# Tuning a nanobody against a pyridoxamine 5'-phosphate oxidase family protein

The target was a pyridoxamine 5'-phosphate oxidase family protein from Actinomycetota, possibly a single domain of it. The site spanned several strands, neighbouring helices and a long loop.

Target sequence: MAYSQTEMAGPDGGRGIPRELSRSEIDEFLRGQRIARLGCHAGGAAYVVPLIYAYDDGAVVTVTTEGRKTAMLRENPQVCVEVDEYDADGKGSWRSVIAHGKCEELKGDAIDSALALLRERFARTAGRSGEPRDLGPHVVVLRITLDEISGRTVQR

Starting nanobody: EVQLLESGGGEVQPGGSLRLSCAASGFTLTPYYMSWYRQAPGKQREWVSTIGRDGDAYYAESVKGRFTISRDNAKNTLYLQMSSLRAEDTAVYYCAKEASDDENEALLFLGGFYWGQGTLVTVKP

The two are predicted to dock like this:
Amino acid sequence: MAYSQTEMAGPDGGRGIPRELSRSEIDEFLRGQRIARLGCHAGGAAYVVPLIYAYDDGAVVTVTTEGRKTAMLRENPQVCVEVDEYDADGKGSWRSVIAHGKCEELKGDAIDSALALLRERFARTAGRSGEPRDLGPHVVVLRITLDEISGRTVQR
Amino acid sequence: EVQLLESGGGEVQPGGSLRLSCAASGFTLTPYYMSWYRQAPGKQREWVSTIGRDGDAYYAESVKGRFTISRDNAKNTLYLQMSSLRAEDTAVYYCAKEASDDENEALLFLGGFYWGQGTLVTVKP
């Protein structure tokens, strides 16, 4: 790897050297982010959507509605998940995680568990008064078990 | 500003019919799932029916076969045709704007729905 040839000084004189994230850094990054990009593919077509999520020890959970992504996932549950953070420090630093995974539609009590994780993660934005107990059958709760996880960063 | 205004509620005898309307302003109905919910006194709101952008309709088991949801995108209005009404249908009925294919609104399922002010349906004994 040719670190020295691609380094550029940032505003504070820091170096922009790419490196891999450790597994613990990946876990902390995934816990800290709110939006993932889900890549679906079926029938020779690809589709990428942004999803809010909660991280649960090697998996992400989300809630969505029936549509193109759910139709594709039922045909092929194998997915790609991407999460990134660019320039949060104002210096051009970035982190990214890419994972492969398998998507599962949750049923029964697993739905309640996943929604609880999402409510906890998004507590400041989740409503409380008038919240319905039942959701219609058009609502789909997904769990995506991640494998082949890799992470990269450039700190400047 | 998003506004939903329900109307058409009232008193009706068992077995009767009512048609509820929900006039929407501040957004166009077309891309969204639109729903009816109801709340009986002292109970949590419960889902009644949902219609998608392509007219696909879903119903709670308790109302299936008796209620029909529909939308008129040209009038920006959602409807609920209620027939064979029963005492247990007595509730305040609410119109709700749900998510579109825009996944950024998924938080609405966690209790951030846009709601109307409701219309009361009373089924007399």
């Amino acid at each position: 790897m040719a670190y020295s040839q691609t380094e550029m000084a940032g505003p504070d004189g820091g170096r922009g050297i790419p490196r891999e994230l450790s597994r613990s850094e990946i876990d902390e990054f995934l816990r800290g982010q709110r939006i993932a990009r889900l890549g679906c593919h079926a029938g020779g077509a690809a589709y990428v959507v942004p999803l809010i999520y909660a991280y649960d020890d090697g998996a992400v959970v989300t809630v969505t509605t029936e549509g193109r992504k759910t139709a594709m996932l039922r045909e092929n549950p194998q997915v790609c998940v991407e999460v990134d953070e660019y320039d949060a420090d104002g210096k051009g630093s970035w982190r990214s995680v890419i994972a492969h995974g398998k998507c599962e539609e949750l049923k029964g009590d697993a739905i309640d568990s996943a929604l609880a994780l999402l409510r906890e993660r998004f507590a400041r934005t989740a409503g409380r008064s008038g919240e319905p107990r039942d959701l219609g059958p058009h609502v789909v709760v997904l769990r995506i078990t991640l494998d082949e996880i890799s992470g990269r960063t450039v700190q400047r | 500003e998003v506004q939903l205004l329900e109307s058409g509620g009232g008193e009706v005898q068992p077995g009767g019919s009512l048609r509820l309307s929900c006039a929407a302003s501040g957004f166009t109905l077309t891309p969204y799932y639109m729903s009816w919910y109801r709340q009986a006194p002292g109970k949590q709101r419960e889902w009644v029916s949902t219609i998608g952008r392509d007219g696909d309709a879903y119903y709670a088991e308790s109302v299936k076969g008796r209620f029909t949801i529909s939308r008129d995108n040209a009038k920006n209005t959602l409807y609920l045709q209620m027939s064979s009404l029963r005492a247990e249908d007595t509730a305040v009925y609410y119109c709700a704007k749900e998510a579109s294919d825009d996944e950024n609104e998924a938080l609405l399922f966690l209790g951030g729905f846009y709601w109307g002010q409701g219309t009361l349906v009373t089924v007399k004994p």

Nothing here was measured: the complexes were predicted, and each outcome came from a computed assessment of the interface. Numbering runs sequentially along each chain, with no antibody scheme. Every mutant was compared with the parent sequence, meaning the best design up to that point.

## CDR1 and the hydrophobic stretch of CDR3

The first edit was Y33V in CDR1. The binder's Tyr33 had hydrogen-bonded to the backbone of target Glu66 and rested against His138. The mutant ranked lower and was dropped. It could not be placed reliably on the target, but a short valine with no hydroxyl probably could not cover both contacts.

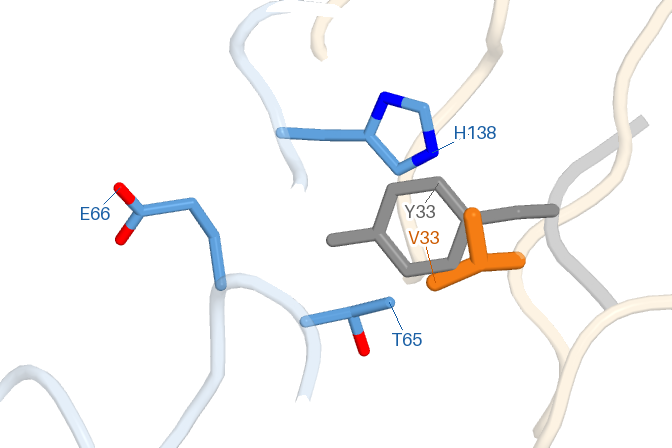
Y33V beside target Thr65, Glu66 and His138, with the old side chain in gray, the new one in orange and target residues in blue. Throughout, dashed lines are the polar contacts of just the one model drawn; only those that persist from model to model count as bonds in the text.

G111L replaced a CDR3 glycine that only grazed target Gly127. Predicted affinity stayed about level, so the parent sequence was retained. The leucine reached target Phe122, and its binder neighbours Phe109 and Leu110 picked up target Thr64 and Val63, respectively. The contacts did not explain why this extra packing brought no gain.

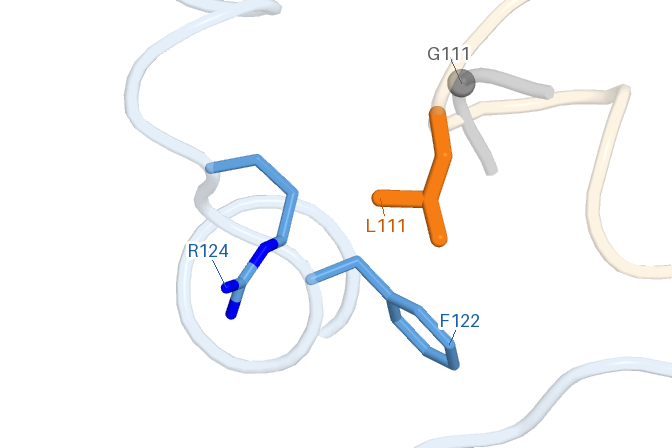
G111L near target Phe122 and Arg124, with the old binder overlaid on the new pose.

Next came Y33Q, L107V and G111A together. The tyrosine had held target Glu66 and His138, the leucine had leaned on Ile52, and the glycine had brushed Gly127. The predicted effect was roughly neutral, and the edits were not kept. Gln33 only skimmed the target, and the other two made no lasting contact. However, the nanobody shifted, and new framework contacts, including a hydrogen bond from its Tyr37 to the target's His138 backbone, may have compensated.

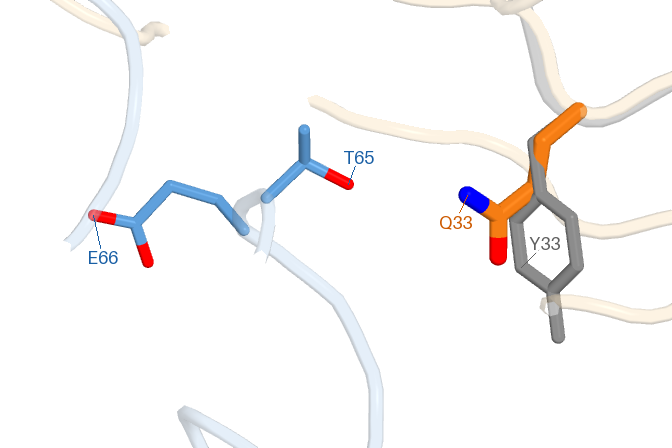
Y33Q with target Thr65 and Glu66, the old binder superimposed on the new pose.

Y33R was combined with S100G and F113T. Besides the tyrosine, this replaced a serine lightly touching target Thr65 and a phenylalanine lying against Pro132. Predicted affinity fell, leaving the parent sequence in place. No dependable pose emerged; losing two aromatic contacts was a plausible cause, though no single edit could be blamed.

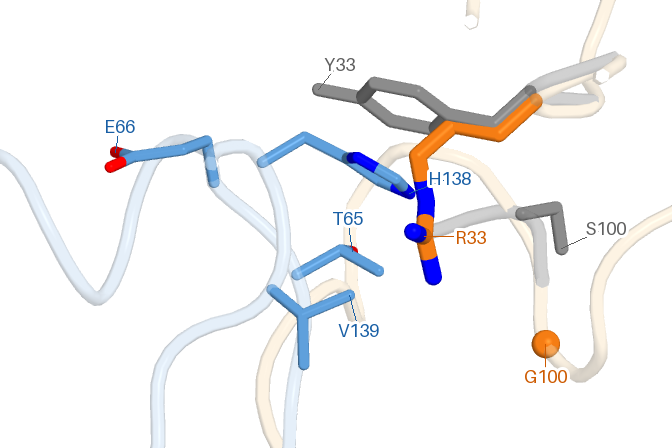
Y33R and S100G near target Thr65, Glu66, His138 and Val139, with the mutant laid onto the earlier pose.

Another mutant carried E98S, E103S, F109I and F113Y. In the binder, Glu98 had hydrogen-bonded to target His138, Glu103 had lacked a regular partner, Phe109 had covered target Val63 and Val139, and Phe113 had met target Pro132. It ranked far lower and was discarded. Its placement was uncertain, so the cost of removing a hydrogen bond could not be separated from that of reshaping two packing residues.

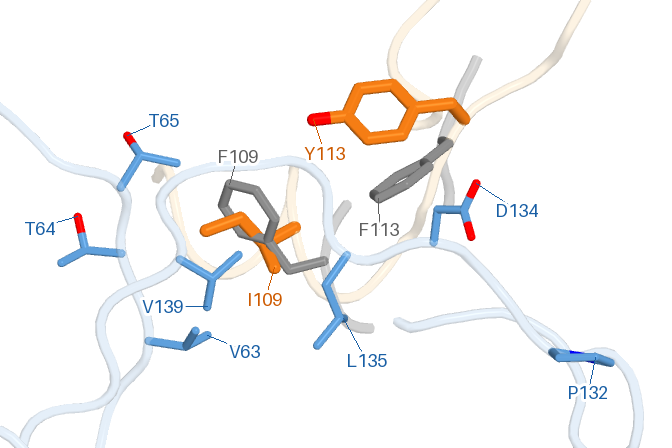
F109I and F113Y among target residues including Val63, Pro132 and Val139.

L29S, N104L and F109N changed a CDR1 leucine with no stable target contact, an asparagine at the edge of target Pro50, and the phenylalanine on Val63 and Val139. This mutant was predicted to bind more weakly and was set aside. Without a trustworthy pose, the reason stayed speculative: an amide may have suited the valines poorly, or the binder's Leu29 may have supported its own loop.

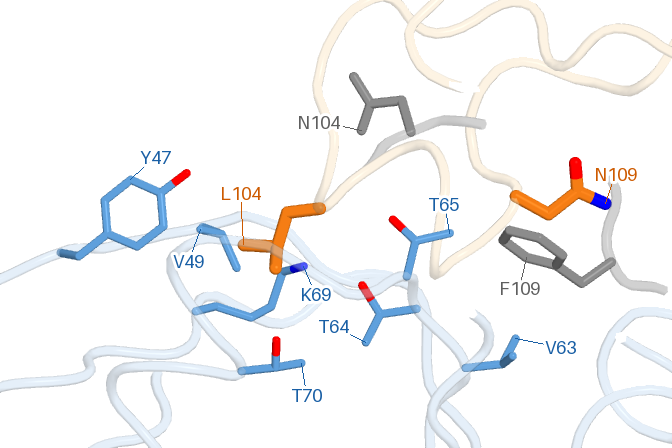
F109N and N104L near target Tyr47, Val49, Val63 and Lys69, with the mutant overlaid on the earlier pose.

F109T, L110F and G111L rewrote three consecutive positions. The phenylalanine had sat on target Val63 and Val139, the leucine had contacted Leu118 and Phe122 while pairing backbones with Gly127, and the glycine had just reached Gly127. The modelled interaction got stronger, and all three edits entered the parent sequence.

In a shifted pose, the binder's Thr109 made no consistent contact, Phe110 lay against target Leu115 and Arg119, and Leu111 took over target Phe122 and the Gly127 backbone bond. The hydrophobic pair had moved one position along CDR3, which perhaps fitted the target helix better. Since G111L alone had been neutral, the gain appeared to need at least one of the other edits.

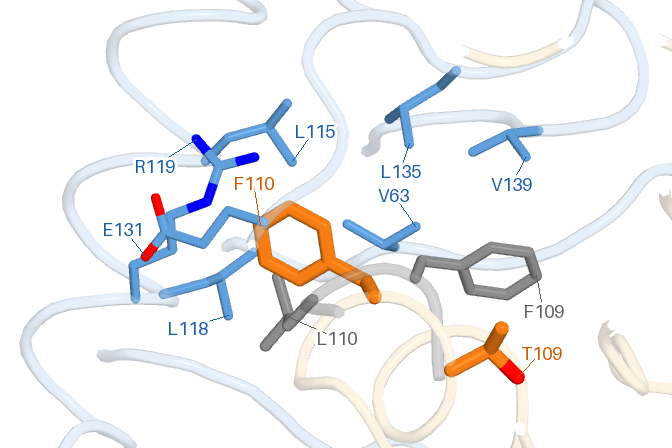
L110F and F109T with target residues including Val63, Leu115, Leu118 and Arg119.

Y33Q was then tried alone, replacing a ring that now contacted target Thr65 and His138. Predicted affinity fell sharply, and the tyrosine stayed. The mutant had no well-defined pose. Glutamine can form hydrogen bonds but lacks a broad aromatic face, and its earlier tolerance probably depended on the different CDR3 and the repositioning seen in that mutant.

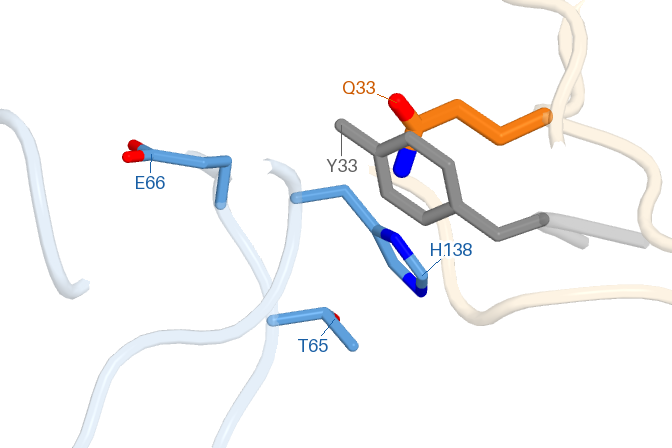
Y33Q alongside target Thr65, Glu66 and His138.

## The target's strands and the binder's CDR2

A99K, E105P, L107E and L108A came as a set. The alanine had grazed target Thr65 and the glutamate had no settled partner. Both leucines had touched target Ile52, with the first also reaching Leu118 and Phe122. The mutant ranked higher and became the parent sequence.

The pose moved again. The binder's Lys99 hydrogen-bonded to the backbone of target Pro50, while its Pro105 nestled against target Ile35, Pro50, Leu51 and Ile52. The other two new residues made little or no contact. Proline offers a compact nonpolar ring and restricts loop motion, which may have suited this hydrophobic strand surface, although its contribution was not isolated.

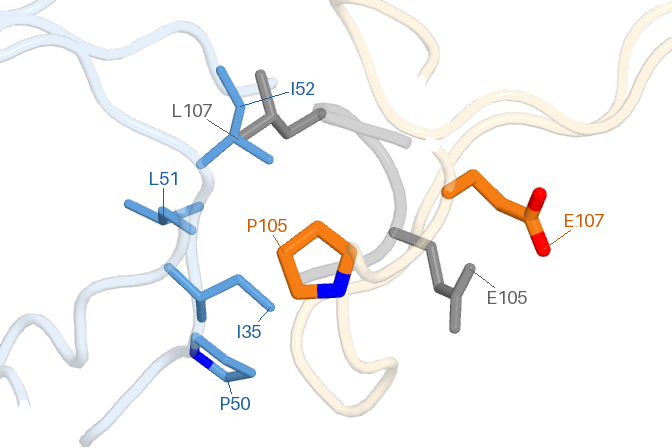
L107E and E105P by target Ile35, Pro50, Leu51 and Ile52, with the old binder laid onto the new pose.

A57I enlarged a CDR2 alanine that had no persistent contact with the target. The ranking hardly moved, and the edit was left out. Isoleucine found no partner either, suggesting that this position lay outside the interface.

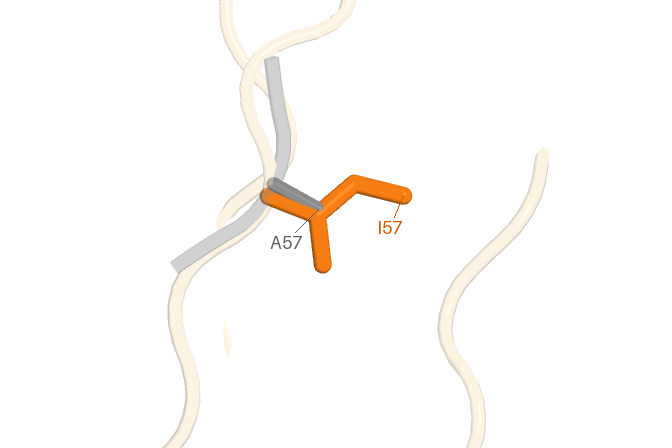
A57I, with no target residue near enough to be drawn.

D101H, N104P, A108I and F110I were made together. The aspartate had formed a salt bridge with target Lys69, hydrogen-bonded to Tyr47 and touched Val49. The asparagine and alanine had made only glancing contacts, while the phenylalanine had spanned target Val63, Leu115, Leu118, Arg119 and Glu131. The predicted effect was strongly negative, and none was kept.

The binder's His101 still touched target Lys69, but without the salt bridge or the Tyr47 bond. Its Ile110 covered a narrower patch, and new packing by its Ile108 evidently did not make up the difference. The lost charge pair was one likely contributor.

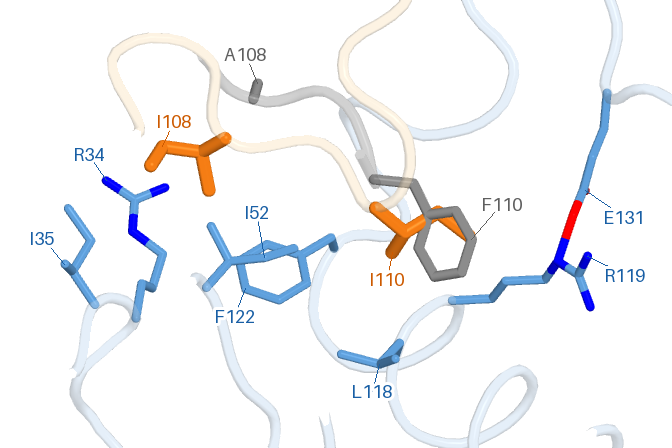
F110I and A108I amid target residues including Arg34, Ile35, Leu118 and Phe122.

T50V altered a CDR2 threonine resting on target His138. The modelled interaction was essentially unchanged, so threonine remained. The similarly shaped valine kept that contact, implying that the hydroxyl mattered little.

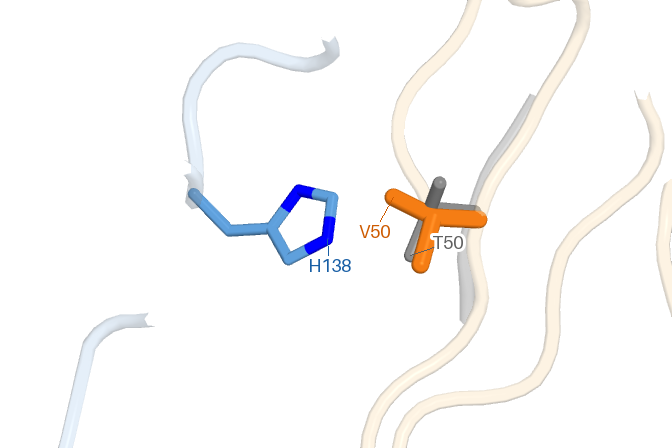
T50V next to target His138.

## CDR3 between helix and strands

F110P removed the binder's large ring from target Val63, Leu115, Leu118, Arg119 and Glu131, at a position that also made a backbone hydrogen bond with Glu131. The mutant was predicted to bind more tightly, and the edit was carried forward.

The proline settled against target Phe122 and Ala126. Meanwhile, the binder's Leu111 gained target Leu118 and Glu131 while giving up Leu135, and framework Arg45 reached target Pro132. Proline may have shaped the loop so that its neighbour packed better, outweighing the phenylalanine's wider reach.

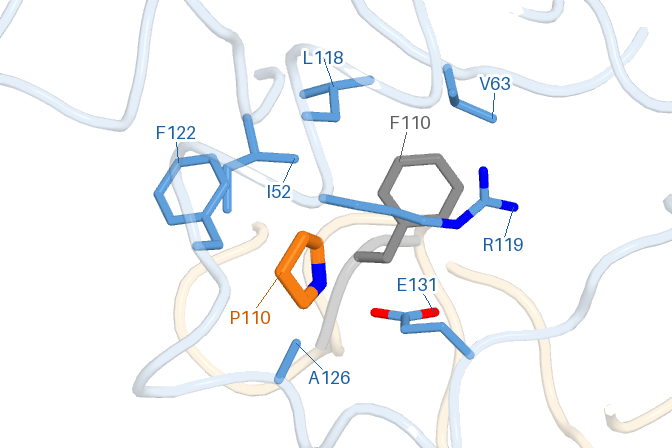
F110P with target residues including Val63, Leu118, Phe122 and Ala126.

Y33F, N104I, T109S and L111V followed. The tyrosine had contacted target Thr65 and His138 and bonded to the Glu66 backbone, while the asparagine and threonine had been peripheral. The leucine had sat among target Val63, Leu115, Leu118, Glu131 and Pro132. The modelled interaction got much weaker, and the parent sequence stood.

The binder's Phe33 retained only target His138, its Val111 retained only Val63, and its Pro105 lost most of its strand packing. A new hydrogen bond from binder Ser109 to target Glu131 did not rescue the mutant. The missing hydroxyl and the shorter side chain at 111 were both plausible causes.

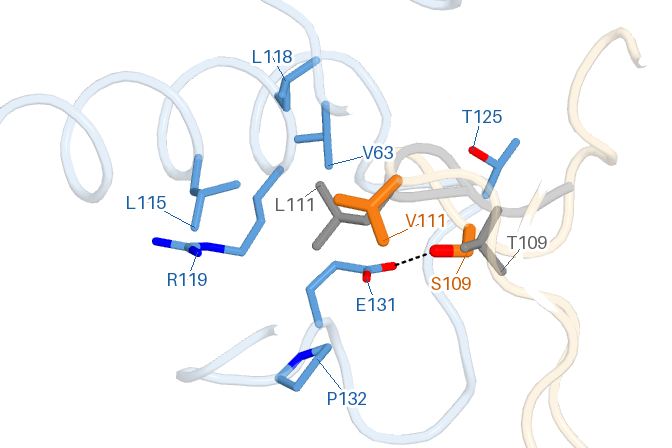
L111V and T109S near target Val63, Leu115, Leu118, Glu131 and Pro132.

K99D, D101T and A106K replaced the lysine bonded to target Pro50, the aspartate paired with Tyr47 and Lys69, and an alanine brushing Ile35. Predicted affinity dropped steeply, and the edits were rejected. The binder's Asp99 and Lys106 found no stable partners, and its Thr101 lay on target Leu51 and Ile52. Binder Asp102 took over the salt bridge to Lys69, so that charge pair alone was apparently insufficient. The lost hydrogen bonds may have mattered too, since aspartate cannot donate to a backbone carbonyl as lysine can.

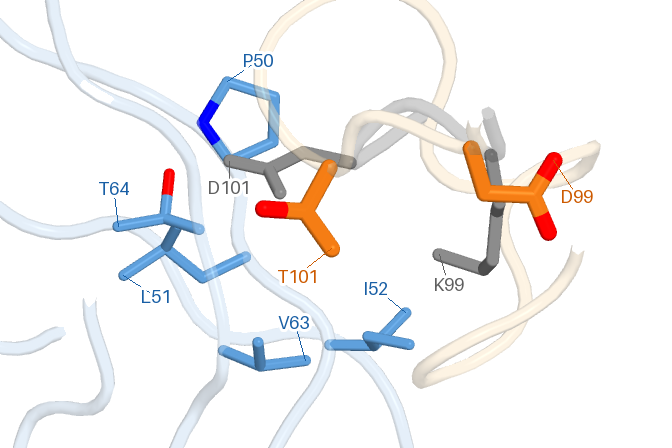
D101T and K99D near target Pro50, Leu51 and Ile52, with the old binder superimposed on the new pose.

## The interface as a whole

The best design was the one produced by F110P, and it ranked far higher than the start. It carried A99K, E105P, L107E, L108A, F109T, L110P and G111L, and its interface was predicted with confidence.

Final nanobody: EVQLLESGGGEVQPGGSLRLSCAASGFTLTPYYMSWYRQAPGKQREWVSTIGRDGDAYYAESVKGRFTISRDNAKNTLYLQMSSLRAEDTAVYYCAKEKSDDENPAEATPLGFYWGQGTLVTVKP

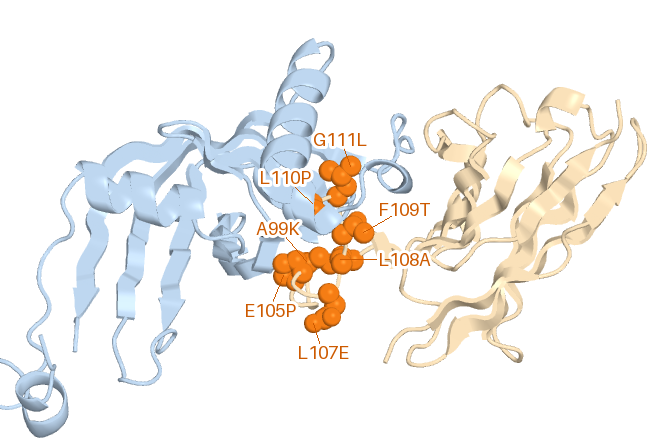
The whole final complex, with the target in pale blue, the binder in pale orange and side chains that differ from the start as orange spheres.

The predictions favored a CDR3 that engaged both of the target's hydrophobic surfaces: a compact Pro105 on the strands around target Ile52, and Pro110 with a full-length Leu111 toward target Phe122 and Leu118. They also favored a hydrogen-bond donor at binder position 99 for the target's Pro50 backbone, and a carboxylate at 101 for its Tyr47 and Lys69. Among these, only the proline at 110 was shown to help by a single edit.

Around target His138, the models preferred the binder's Tyr33, offering both a ring and a hydroxyl, accompanied by Glu98 and either threonine or valine at 50. Framework residues Tyr37, Arg45, Trp47 and Trp115 lined the target loop from Pro132 to Pro137 but were never varied.

The predictions argued against replacing the binder's Tyr33 and, less directly, against shortening Leu111, making position 99 acidic or removing the carboxylate at 101. Extra hydrophobic bulk alone brought no predicted gain; what seemed to count was where the loop placed it.